A nanobody against a DUF5615 domain-containing protein

The starting design is a nanobody that lays its CDR3 loop across a helix and along a strand of a DUF5615 domain-containing protein from Actinomycetota. All structures and binding outcomes here are computed predictions, not measurements.

Target: MRLLLDEMLSRSIAEGLRRRGHDAIALTEDPSWVSLGDAEVLDLARTERRALVTNNVADFRALHLQATEPSAAGHFGIIFLSSRRRRRKSDTGPIIKALEEMLATHAQDDALANSEAWL

Starting design: QVQLQESGGGLVQPGGSLRLSCAASGLTVEGNTVSWYRQAPGKERELVATTRAIPPRIQYADSVKGRFTISRDNAKNTVSLQMNSLKPEDTAVYYCNLEHRYTYYSVLYWGQGTQVTVSS

Predicted complex (target, then binder):
Amino acid sequence: MRLLLDEMLSRSIAEGLRRRGHDAIALTEDPSWVSLGDAEVLDLARTERRALVTNNVADFRALHLQATEPSAAGHFGIIFLSSRRRRRKSDTGPIIKALEEMLATHAQDDALANSEAWL
Amino acid sequence: QVQLQESGGGLVQPGGSLRLSCAASGLTVEGNTVSWYRQAPGKERELVATTRAIPPRIQYADSVKGRFTISRDNAKNTVSLQMNSLKPEDTAVYYCNLEHRYTYYSVLYWGQGTQVTVSS
């Protein structure tokens, strides 16, 4: 499974996962991805075959419903931070640990296709 | 690969009955929380019924209590929703949801949904 972290999350999470041999990138690491709207971020994740990691629950749950309609393109997974983790998103160690367990358990790119996960 | 497949939806007259089924593959229903949600046009998706395995507990939305019954069949790896005394207000797409808990995260799996229409 390959990850895309939205702009509200620390790029050090993606860097830490890459040091551990995982394919993860943050939106903030590519200048061409600046100022993308939420729908464009989800489309980017789909095109890149990446699960999206986000703390923006309300907007991306709405987009999940649209993306999973019968004729829609779908997605490769949306990974939400729980209320506890959203309040502590700068504490990257526990987030990296949870994501690494998920990546070890769900190895294929499509393992969480059209699914939600909660850290 | 975990998949949920709903079946049993259709068109029924008010006062009629339908039985929905959710078949799981890639994961067991035993030991997991399985729920039915519904979404009517222009409304948010709402919880209808849930069955927890640990501790064993069943919960219903107030709008369906006494009319709907959720049940598990661990041998067939299915969860069913018996819907009796159906009303036009029950018209919606019905979704199966399975929550699997891991040590540091959980995954919510969704079915594609099955249409239930209650109309004369």
């Amino acid at each position: 499974m390959r990850l895309l972290l939205d702009e509200m999350l620390s790029r050090s999470i993606a860097e830490g996962l890459r040091r551990r041999g995982h394919d993860a990138i943050a939106l903030t690491e590519d200048p061409s991805w600046v100022s993308l709207g939420d729908a464009e971020v989800l489309d980017l994740a789909r095109t890149e075959r990446r699960a999206l990691v986000t703390n923006n629950v309300a907007d991306f749950r709405a987009l999940h419903l649209q993306a999973t309609e019968p004729s829609a393109a779908g997605h490769f997974g949306i990974i939400f931070l729980s209320s506890r983790r959203r309040r502590r998103k700068s504490d990257t160690g526990p987030i990296i640990k949870a994501l690494e367990e998920m990546l070890a358990t769900h190895a294929q790119d499509d393992a969480l296709a059209n699914s939600e996960a909660w850290l | 690969q975990v998949q949920l497949q709903e079946s049993g939806g259709g068109l029924v007259q008010p006062g009629g009955s339908l039985r929905l089924s959710c078949a799981a593959s890639g994961l067991t229903v035993e030991g997991n929380t399985v729920s039915w949600y519904r979404q009517a046009p222009g409304k948010e998706r709402e919880l209808v019924a849930t069955t927890r395995a640990i501790p064993p507990r069943i919960q219903y939305a107030d709008s369906v209590k006494g009319r709907f019954t959720i049940s598990r069949d661990n041998a067939k790896n299915t969860v069913s929703l018996q819907m009796n005394s159906l009303k036009p207000e029950d018209t919606a797409v019905y979704y199966c949801n399975l929550e699997h808990r891991y040590t540091y995260y959980s995954v919510l799996y969704w079915g594609q949904g099955t249409q239930v229409t209650v109309s004369s």

Numbering is sequential along each chain, and residues belong to the binder unless marked as the target's. Tyr102, Tyr104 and Tyr105 meet the target helix around its Glu101. Ser106 and Leu108 pair backbone to backbone with target Trp118 and Glu116, while Val107 rests on target Leu112 and Tyr109 on target Ser115. Each mutant is built on the best design so far, called the template.

The first mutant, Tyr104→Leu, replaces a ring lying against target Lys97, Ala98 and Glu101. It ranks better and becomes the template. Leucine keeps those neighbors and adds a backbone hydrogen bond to target Glu101, perhaps because a smaller side chain lets the loop settle against the helix.

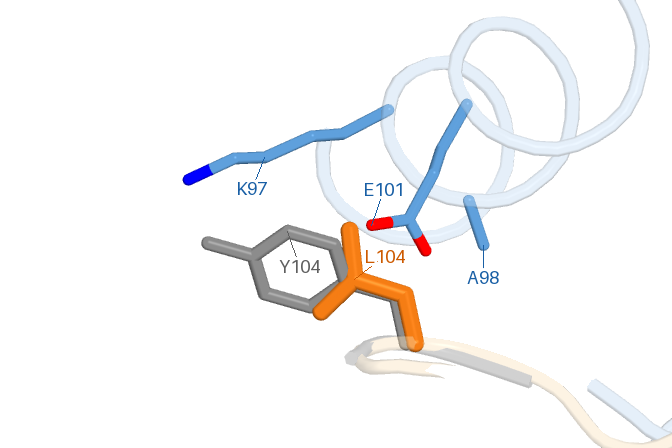
Tyr104→Leu beside target Lys97, Ala98 and Glu101, with the old side chain gray, the new one orange and target residues blue. Here and below, any dashes link polar atoms that lie close in one sampled model; some don't hold up in repeat predictions, and the text doesn't count them.

Val107→Ile and Leu108→Pro change the residues touching target Leu112 and Glu116. This mutant is predicted to bind far more weakly, and it cannot be placed reliably. Proline lacks the amide hydrogen used in strand pairing and is the likelier cause, though isoleucine may contribute.

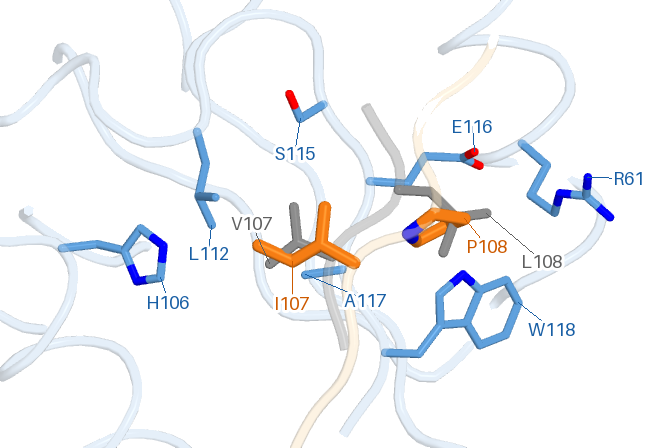
Val107→Ile and Leu108→Pro near target Leu112, Glu116 and Trp118.

Thr103→Gly removes a side chain that grazes target Glu101, while Leu104→Tyr restores the ring where leucine meets the helix. The pair ranks worse. Gly103 makes no lasting contact, and Tyr104 only skims the target, without the backbone bond. Glycine may loosen the loop.

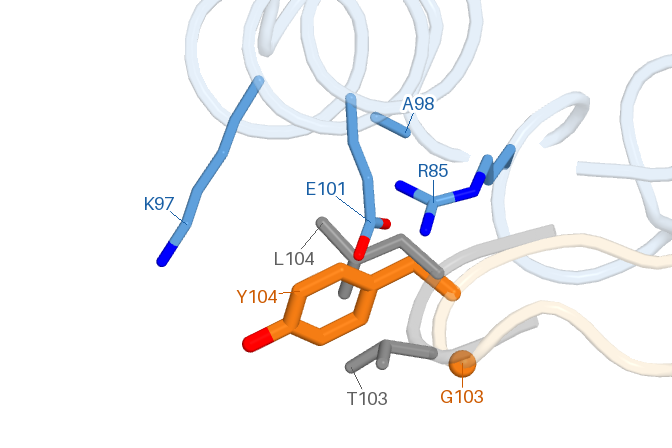
Thr103→Gly and Leu104→Tyr with target Arg85, Lys97, Ala98 and Glu101.

Arg52→Glu, at a CDR2 position with no stable target contact, comes with the same Leu104→Tyr on the helix. The result is expected to be a weaker binder. Glu52 also stays unengaged, while Tyr104 keeps leucine's contacts and adds a hydrogen bond to target Lys97. These contacts do not explain the loss, although it agrees with the earlier preference for leucine.

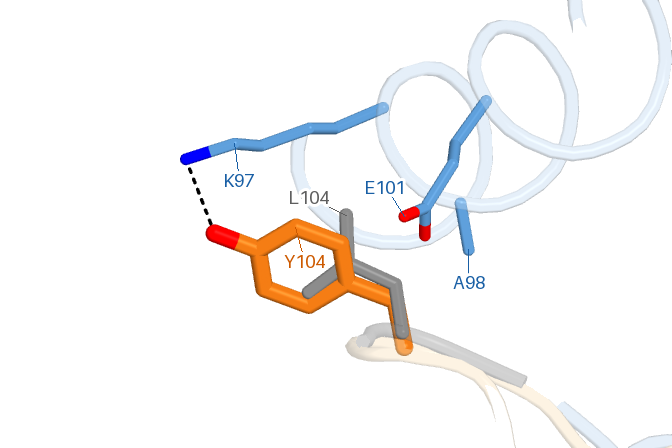
Leu104→Tyr beside target Lys97, Ala98 and Glu101.

Tyr102→His alters a ring resting on target Thr105 and His106, and Ser106→Arg alters the backbone partner of target Trp118. The ranking is essentially unchanged, so the template stays. His102 only brushes target Glu101, whereas Arg106 keeps the pairing and lies against the tryptophan. A loss and a gain may cancel.

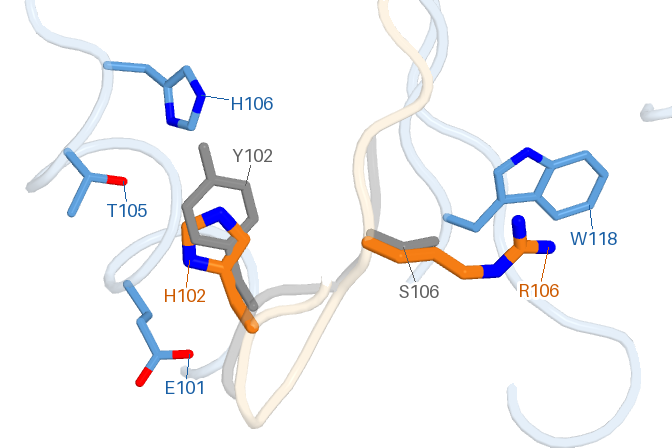
Tyr102→His and Ser106→Arg with target Glu101, Thr105, His106 and Trp118.

Tyr102→Asp replaces that same ring, and Tyr109→Lys replaces one lightly touching target His106, Leu112 and Ser115. Together they are computed to be strongly unfavorable. Lys109 hydrogen-bonds to target Ser115, but Asp102 sits near target Glu101, to which Leu104 loses its backbone bond. Repulsion between the acids is plausible, though losing Tyr109 may also matter.

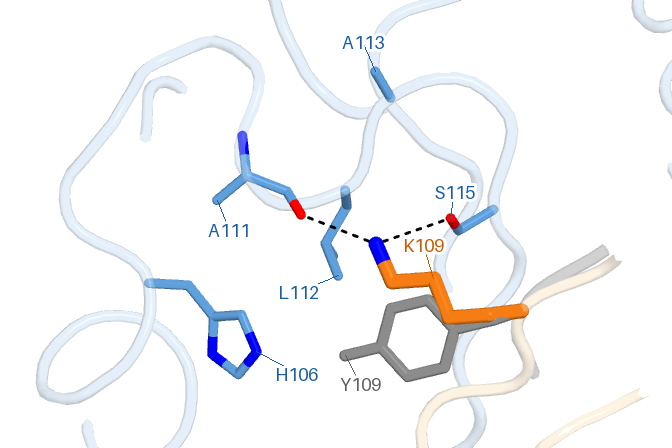
Tyr109→Lys near target His106, Leu112 and Ser115.

Tyr109→Gly alone removes the side chain making those light contacts. The mutant ranks far worse and has no dependable pose. Such modest contacts do not account for so large an effect; the ring may support the loop's shape, or glycine may make it too flexible.

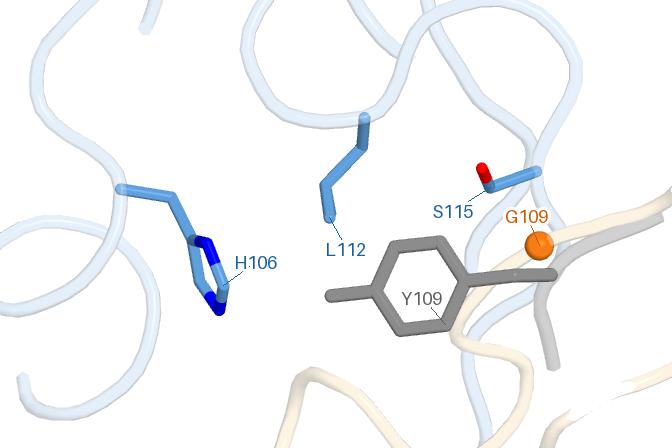
Tyr109→Gly laid onto the template's pose, with target His106, Leu112 and Ser115.

Tyr102→Arg changes the contact with target Thr105 and His106, while Leu108→Asp changes a side chain lying on target Glu116. Binding is predicted to be weaker. Arg102 hardly reaches the helix. Asp108 keeps the backbone pairing and hydrogen-bonds to target Trp118, but its charge lies close to target Glu116, probably at a cost.

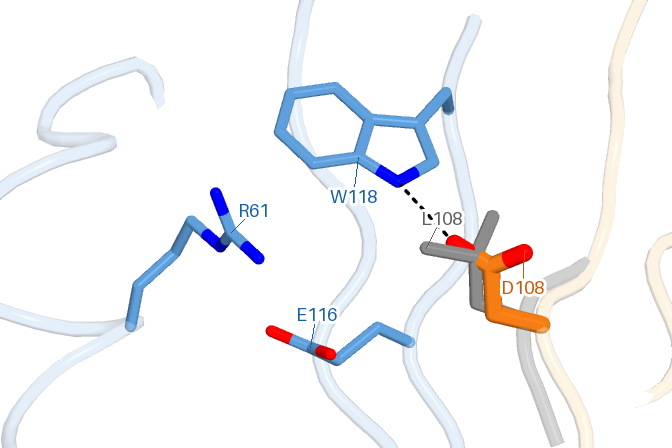
Leu108→Asp with target Arg61, Glu116 and Trp118.

Leu104→Phe puts a plain aromatic ring where leucine meets target Lys97, Ala98 and Glu101. It ranks worse. Those contacts persist, and Thr103 gains a backbone bond to target Glu101, but framework Trp110 loses its hydrogen bond to target His64. With tyrosine also trailing leucine, a bulky ring seems a poorer fit here.

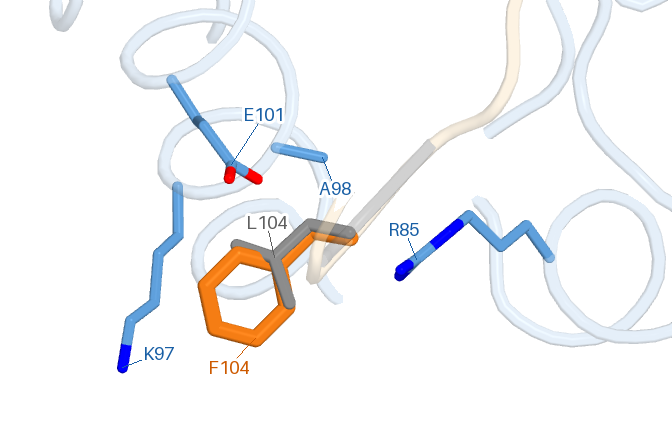
Leu104→Phe with target Arg85, Lys97, Ala98 and Glu101.

Leu104→Ser puts a small polar group on the same patch of helix. It ranks about level, and the template keeps leucine. Serine gives up the packing but retains the backbone bond and adds its own hydrogen bond to target Glu101, which may compensate.

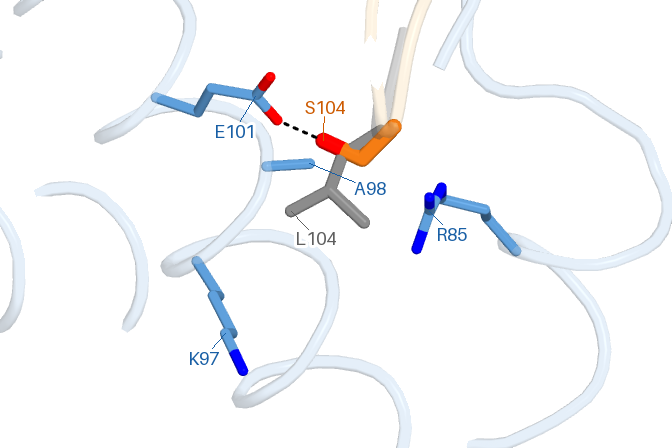
Leu104→Ser with target Arg85, Lys97, Ala98 and Glu101.

Thr103→Asn changes the residue grazing target Glu101, and Leu108→Ile the one paired with target Glu116. This mutant is predicted to bind more tightly, and both mutations enter the template. Asn103 lies against target Glu101 and bonds to it through backbone and side chain. Ile108 keeps leucine's contacts, and framework Arg45 gains a bond to the backbone of target Leu65. Either the added bonds or isoleucine's preference for strands could be responsible.

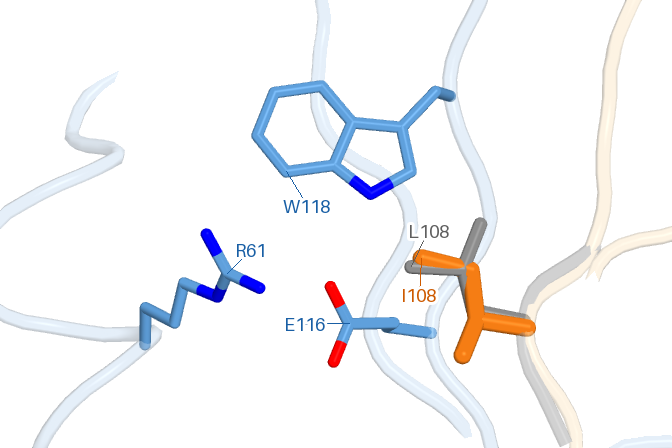
Leu108→Ile with target Arg61, Glu116 and Trp118.

Tyr102→Arg, at the contact with target Thr105 and His106, now accompanies Val107→Thr, at target Leu112. The combination is computed to be unfavorable. Both new side chains make only glancing contact, and framework Gln39 and Arg45 lose their bonds to target Glu69 and Leu65. Threonine's hydroxyl probably suits a leucine neighbor poorly, but its effect cannot be separated from arginine's.

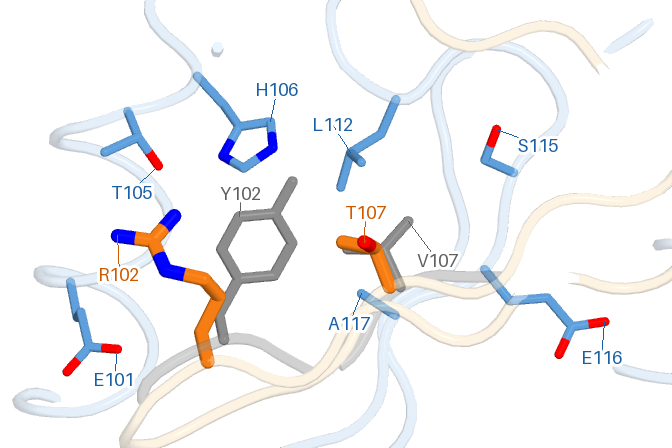
Tyr102→Arg and Val107→Thr near target Glu101, Thr105, His106 and Leu112.

Tyr105→His replaces a ring that nestles among target Glu101, Met102, His106 and Leu119 and hydrogen-bonds to that histidine. With it comes Tyr109→Ile, at the light contact with target His106, Leu112 and Ser115. The mutant ranks worse. His105 bonds to target Glu101 and His106 but no longer packs against the latter or target Leu119, and Ile109 only brushes target Ser115. Reduced coverage at either site may outweigh the new bonds.

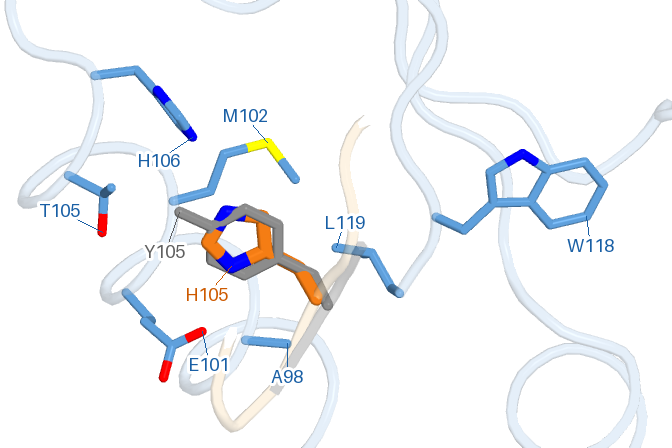
Tyr105→His among target Glu101, Met102, His106 and Leu119.

Asn103→Thr reverts the residue bonded to target Glu101, again alongside Tyr109→Ile. A weaker binder is expected. Thr103 keeps a side-chain bond to that glutamate but loses the backbone bond and packing, while Ile109 again just reaches target Ser115. Either mutation could contribute.

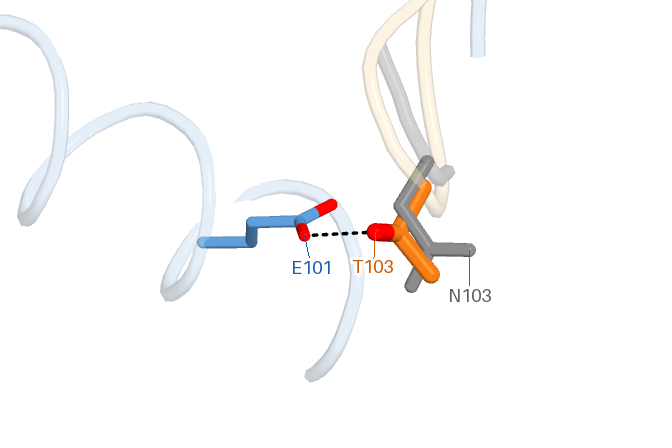
Asn103→Thr beside target Glu101.

Tyr109→Leu alone exchanges the ring near target His106, Leu112 and Ser115 for an aliphatic group. It ranks worse. Leucine retains only a faint touch on target Ser115, and Gln39, Arg45 and Asn103 lose hydrogen bonds to the target. This suggests that the tyrosine helps set how the whole binder sits.

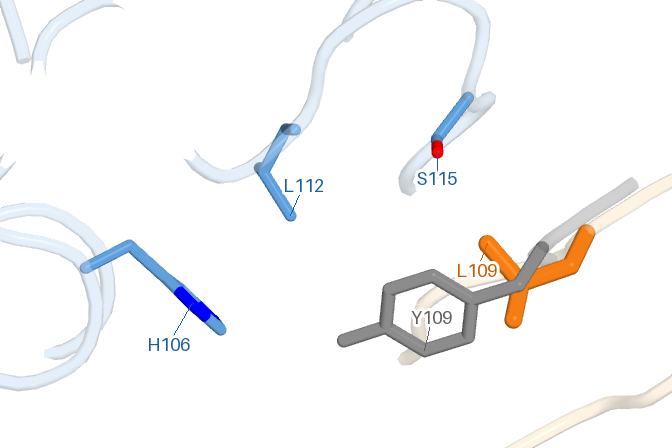
Tyr109→Leu with target His106, Leu112 and Ser115.

Ser106→Thr and Ile108→His change the backbone partners of target Trp118 and Glu116. The pair is computed to be favorable and is carried forward. Both pairings persist, although His108 gives up isoleucine's packing. Gln1, Tyr109 and the Trp110 backbone gain bonds to target Asp110, His106 and Ser115 respectively, while Gln39, Arg45 and the Asn103 backbone lose bonds. The binder may settle differently along the strand, and neither mutation can be credited alone.

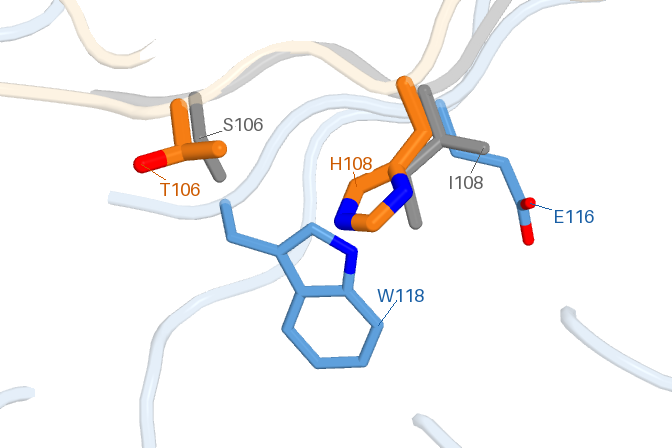
Ser106→Thr and Ile108→His with target Glu116 and Trp118.

This mutant is the best design overall, carrying Thr103→Asn, Tyr104→Leu, Ser106→Thr and Leu108→His. It ranks far better than the start, and its interface is predicted with moderate confidence.

Final design: QVQLQESGGGLVQPGGSLRLSCAASGLTVEGNTVSWYRQAPGKERELVATTRAIPPRIQYADSVKGRFTISRDNAKNTVSLQMNSLKPEDTAVYYCNLEHRYNLYTVHYWGQGTQVTVSS

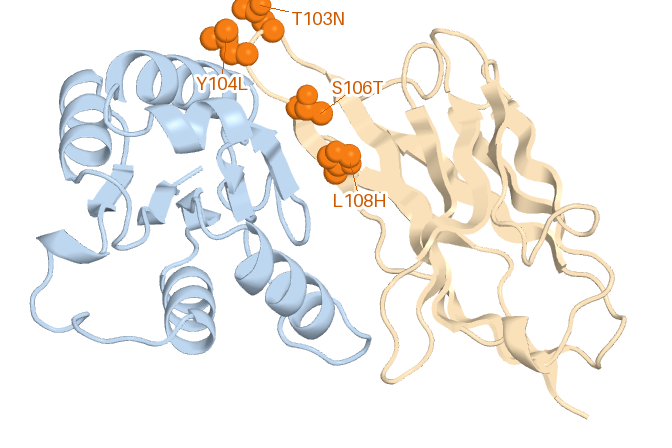
The final complex, with the target pale blue, the binder pale orange and side chains that differ from the start as orange spheres.

The predictions favor a CDR3 that pairs with the target strand through positions 106 and 108 while covering the neighboring helix, supported by framework contacts. These two positions accept several side chains, with threonine and histidine the best pair tried. At the helix, the favored design has Asn103 bonding to target Glu101 and a nonaromatic residue at 104, either leucine or serine. Tyr109 is worth keeping despite its modest contacts. So are Tyr102, Tyr105 and the hydrophobic Val107, although their evidence comes only from paired mutations. The predictions argue against rings at 104 and glycine or aliphatic residues at 109. With less certainty, they also disfavor proline in the paired strand, glycine at 103, arginine at 102, and acidic side chains beside target Glu101 or Glu116.